Designing a minibinder against an archaeal peroxiredoxin

The site on this peroxiredoxin from Candidatus Nanohaloarchaea poses a mixed chemical problem: a phenylalanine, a proline and two methionines lie among charged side chains. A binder must cover the nonpolar surface without stranding those charges away from water or a partner. All structures and binding outcomes here are computational estimates, and none has been measured.

Target sequence: MVEVGEKAPFFSEMKVGGESDEFVLERKLDFGPVVLAFFPAAFSSPCEEEFDKLKNLSKSLSRSQGHVVGVSADSPFCLEKFREDKEVDFDLVSDMGGRVSSSYGVKVDIPELGLYGVSNRSVFVLDAEGNVIFKWAAENPAEQPDMDRVRKEVKSLSR

Starting binder, 76 residues: MPDSEYRLTESQYKRKRREILELYRETGERKAAERMYEVLIASVEGDGYRRANGELVPADEVLREADEARARIRAR

The binder presents two helices. Its I20, L21, Y24, A33 and Y37 surround target F77, while Y37, E38 and I41 meet target M96. Along the first helix, binder E10, K14, R17, R18 and R25 form salt bridges. Each mutant is compared with the template, meaning the best design so far. Edits always refer to binder residues.

The first mutant, K14R/Y37H, is computed to be unfavorable. In the template, K14 pairs with target E22, and Y37, in the second helix, lies against target P76, F77 and M96. The mutant cannot be placed reliably. Arginine keeps the charge, so the smaller, more polar histidine is the likelier cause.

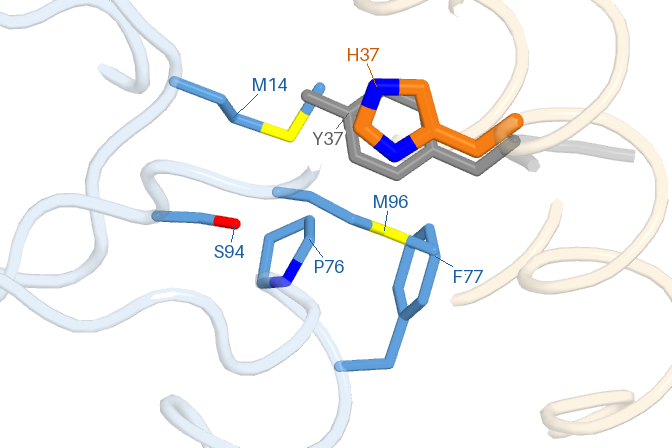
Y37H near target M14, P76, F77 and M96, with the old side chain gray, the new one orange and target residues blue. Dashes in these pictures mark polar contacts in a single prediction; some don't hold up in repeat predictions, and the text doesn't count them.

R17G/I41V is computed to be favorable and becomes the template. R17 forms salt bridges with target E13 and E22 but also sits near the like charge of target R99. Glycine gives up all three and only grazes target M14, while V41 keeps the contact with target M96. Binder K14 gains a hydrogen bond to the target S12 backbone, and R25 a salt bridge to target D21. Removing a bulky, partly repelled arginine may let the helix settle closer.

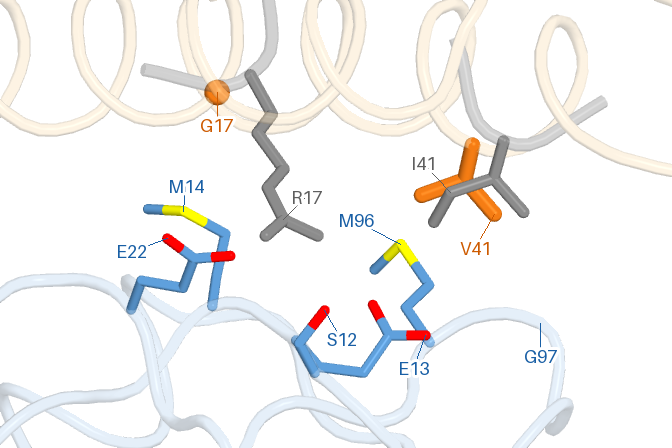
R17G and I41V near target E13, M14, E22 and M96.

For I20L/L21A, the computed effect is favorable, and both edits are kept. L20 still touches target F77, but A21 hardly reaches target M14, D21 and F77, which leucine covered. Elsewhere, binder Y24 meets target E80 and E45 pairs with target R99. A small repositioning may outweigh the lost contact.

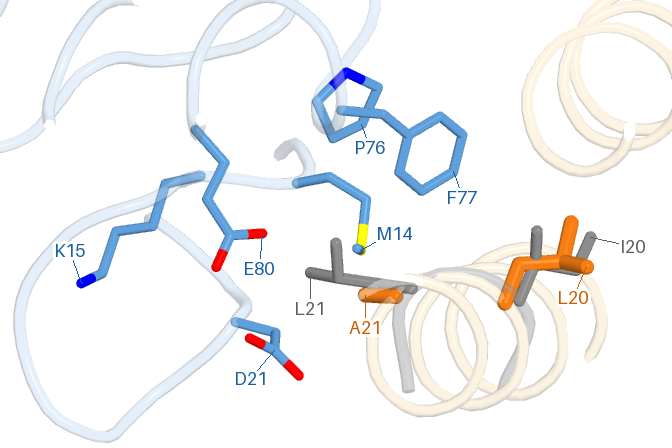
I20L and L21A near target M14, D21 and F77.

K14L/A33L is also computed to be favorable and carries forward. L14 trades lysine's hydrogen bond and salt bridge for close contact with target E13, M14 and E22, and binder R18 takes over the pairing with E22. In the second helix, L33 offers target F77 a larger side chain than alanine, although binder E45 loses its salt bridge. Burying nonpolar surface plausibly pays better here than exposed ion pairs, which compete with water.

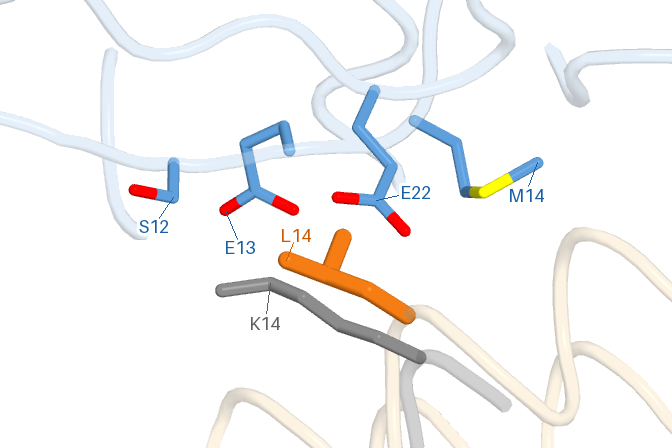
K14L near target S12, E13, M14 and E22.

L14H/V44E is computed to be strongly unfavorable. H14 hydrogen-bonds to target S12 but loses contact with target M14. E44, replacing a valine that only brushed target R99, forms a salt bridge with it, while binder E10 loses its own. One ion pair thus replaces another, and the lost nonpolar contact may go uncompensated.

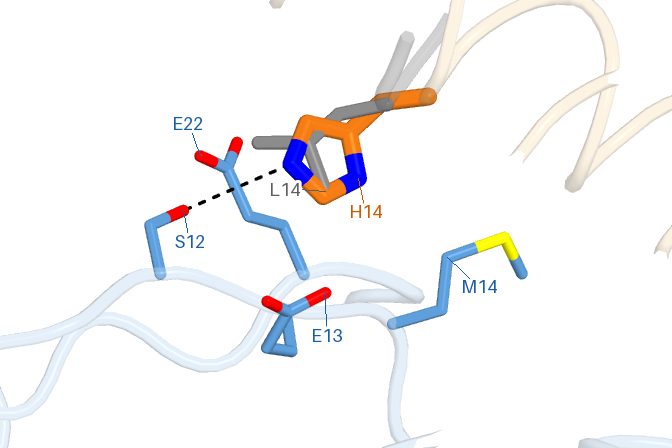
L14H near target S12, E13, M14 and E22.

With L20M/V44K, the computed result is unfavorable. M20 touches target F77 as leucine does. K44 pairs with target E13 but brings positive charge near target R99, which may cancel the benefit. Neither charge at position 44 has been part of an improvement.

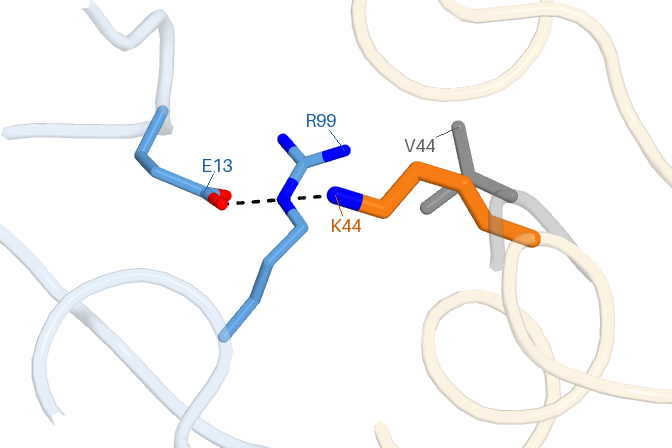
V44K near target E13 and R99.

Y24W/R25N is computed to be highly unfavorable. In the template's first helix, Y24 rests against target F77 and R25 bridges target D21 and E80. The mutant has no dependable placement. Asparagine is too short and uncharged to replace those bridges, and tryptophan may crowd the ring; either could be responsible.

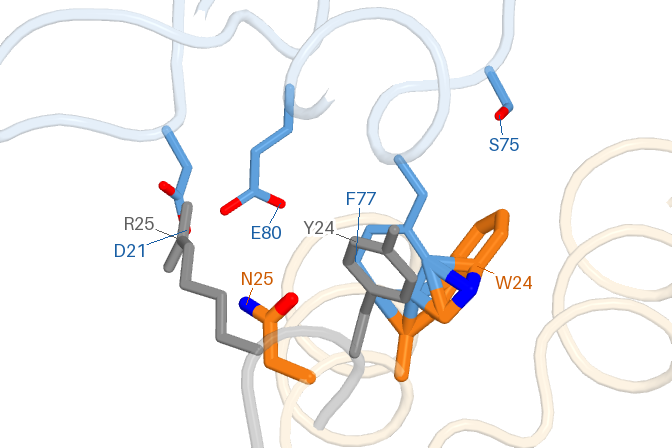
Y24W and R25N near target D21, F77 and E80.

The computed outcome of E34L/Y37W is likewise very unfavorable. E34 hydrogen-bonds to target S75, which a leucine side chain cannot do, and Y37 fits among target M14, P76, F77 and M96. The mutant's binding mode is uncertain. Both a smaller and a larger ring at position 37 have now accompanied losses, suggesting a close fit for tyrosine, though neither was tested alone.

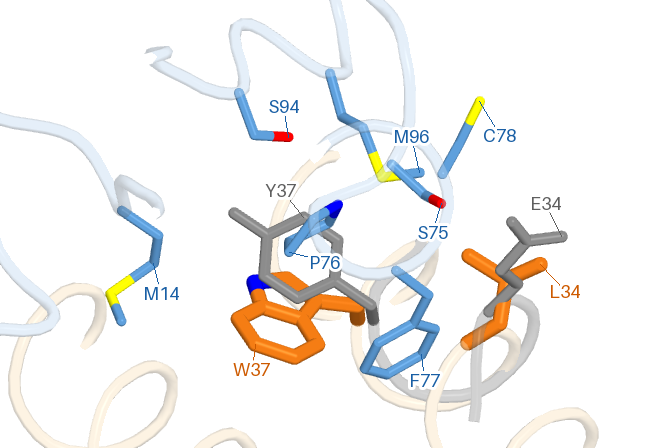
E34L and Y37W near target M14, S75, P76, F77 and M96.

L14V/R30M is computed to be unfavorable by a wide margin. L14 covers target E13, M14 and E22, and R30, in the loop between the helices, touches target C78. No reliable complex emerges to show the new contacts. Valine is shorter and less suited to a helix than leucine, so nonpolar character alone may not suffice at position 14.

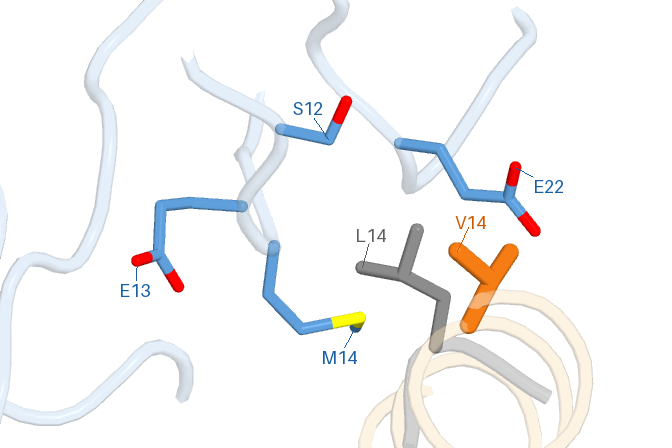
L14V laid onto the template's pose, near target E13, M14 and E22.

Y13F/A21L is computed to be favorable and gives a new template. F13 loses tyrosine's hydrogen bond to target E13, while the restored L21 again covers target M14, D21 and F77. Binder R30 also reaches target F77. Refilling this space is a plausible source of the gain, and it suggests that the earlier alanine was carried along by its partner edit, I20L.

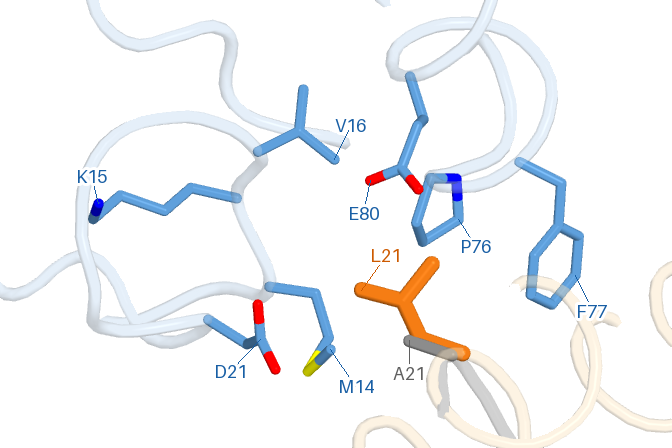
A21L near target M14, D21 and F77.

R30V/E45S comes out as computationally favorable, and both edits stay. V30 gives up arginine's contacts with target F77 and C78, and S45, also in a loop, only skims target R99, which glutamate lay against. The contacts do not explain this gain, but neither long side chain appears essential.

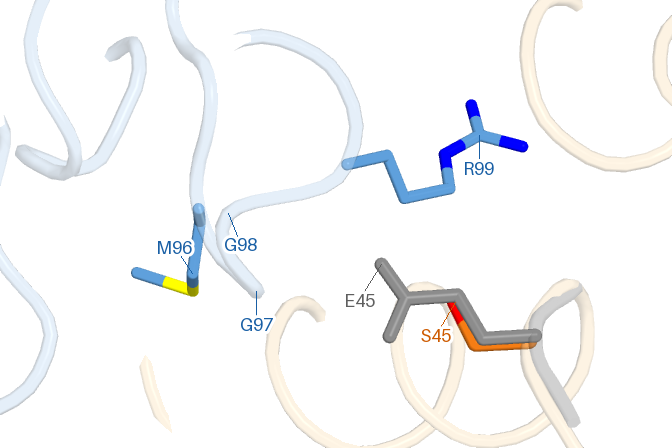
E45S near target M96 and R99.

G17P/V41A is computed to be severely unfavorable. G17 scarcely meets target M14, whereas V41 sits against target M96. The mutant cannot be positioned with confidence. Proline lacks the backbone NH needed within a helix and may distort it, and alanine probably covers the methionine less well than valine or isoleucine.

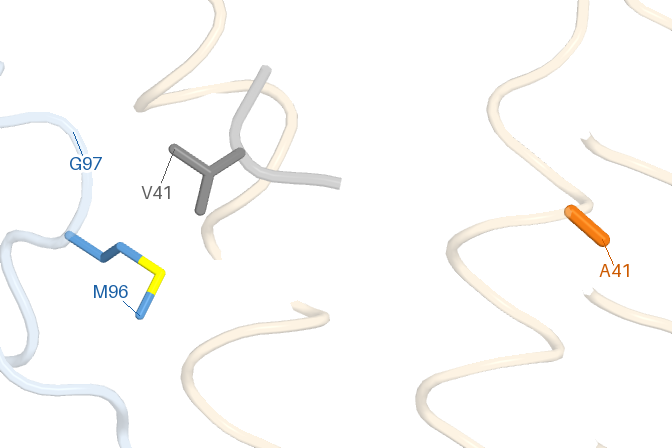
V41A laid onto the template's pose, near target M96 and G97.

For E10G/E38A, the computed change is sharply unfavorable. E10 supplies the salt bridge to target R99, and E38 lies against target M96, presumably through its carbon chain. Both side chains are cut back, and the complex becomes too uncertain to apportion the loss.

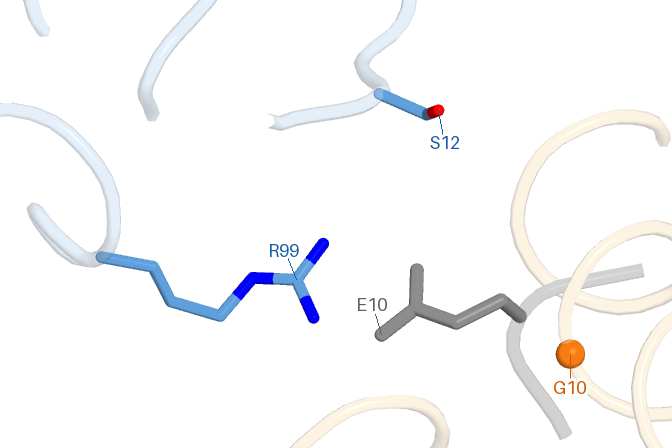
E10G laid onto the template's pose, near target S12 and R99.

E10G/R25K is also computed to be strongly unfavorable. G10 makes no lasting contact, so the bridge to target R99 is gone. K25 keeps a positive charge but hardly reaches target D21 and E80, both of which arginine's broad guanidinium group engages. Ion pairs are lost at both ends of the helix's binding face, and either loss could matter.

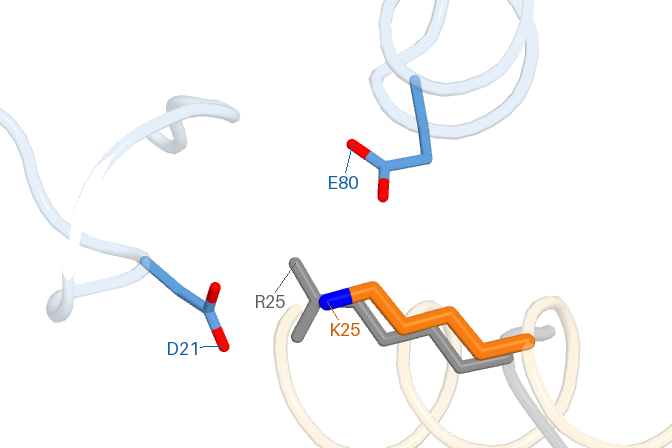
R25K near target D21 and E80.

A large unfavorable change is computed for L20V/E38A. V20 still meets target F77, but A38 largely withdraws from target M96. Binder Y24 loses contact with target E80 and E34 its close fit against target S75, while V44 gains contact with target R99. The shorter side chains seem to loosen the fit. E38A and E10G have each appeared in two large losses, though never alone.

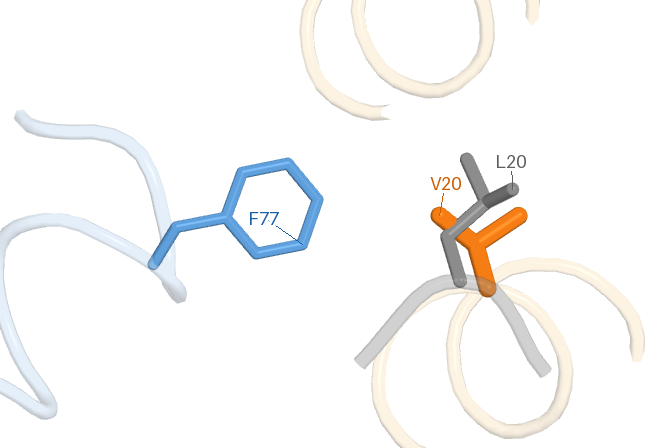
L20V near target F77.

L14G/R18W is computed to be markedly unfavorable. Glycine removes the side chain covering target E13, M14 and E22 and tends to weaken helices. Tryptophan replaces the arginine beside target D21 with a bulky neutral ring. Either edit could explain why this mutant has no well-defined placement.

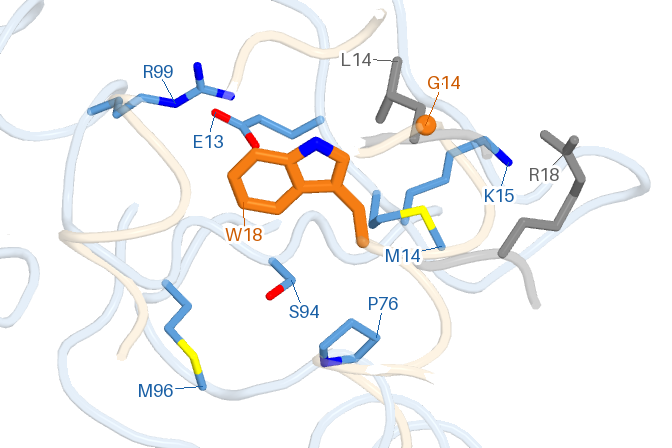
L14G and R18W laid onto the template's pose, with target E13, M14 and K15 among the residues drawn.

The best design overall is the template established by R30V/E45S. It carries Y13F/K14L/R17G/I20L/R30V/A33L/I41V/E45S, is computed to be far more favorable than the start, and has a confidently predicted interface.

Final binder: MPDSEYRLTESQFLRKGRELLELYRETGEVKALERMYEVLVASVSGDGYRRANGELVPADEVLREADEARARIRAR

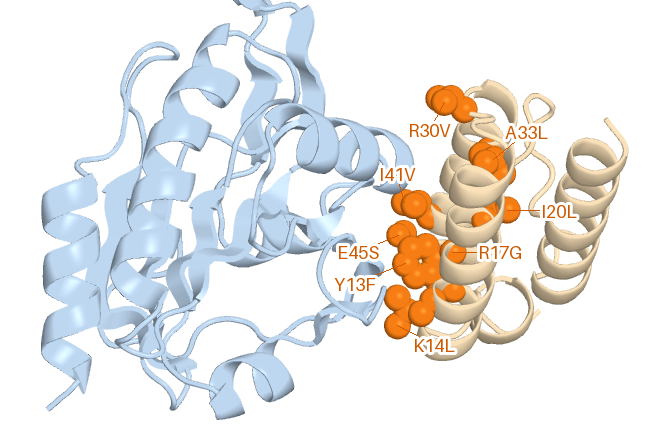
The final complex, with the target pale blue, the binder pale orange and side chains that differ from the start as orange spheres.

The predictions favor a closely fitted nonpolar core. Target F77 is enclosed by binder L20, L21, Y24, L33 and Y37, target M14 by L14, L21 and Y37, and target M96 by Y37, E38 and V41. Around that core they favor a few well-placed polar groups: glutamate at binder position 10 for target R99, arginine at 25 for target D21 and E80, and glutamate at 34 for target S75. Small residues suit binder positions 17 and 45, and position 30 needs no steady contact.

The predictions argue against shortening binder residues 10, 14, 20 or 38, placing alanine at 41, resizing the rings at 24 and 37, putting proline in the first helix, or adding charge at 44. Because every mutant pairs two edits, these preferences remain inferences. Across them, the target appears to reward matching shape more than extra salt bridges.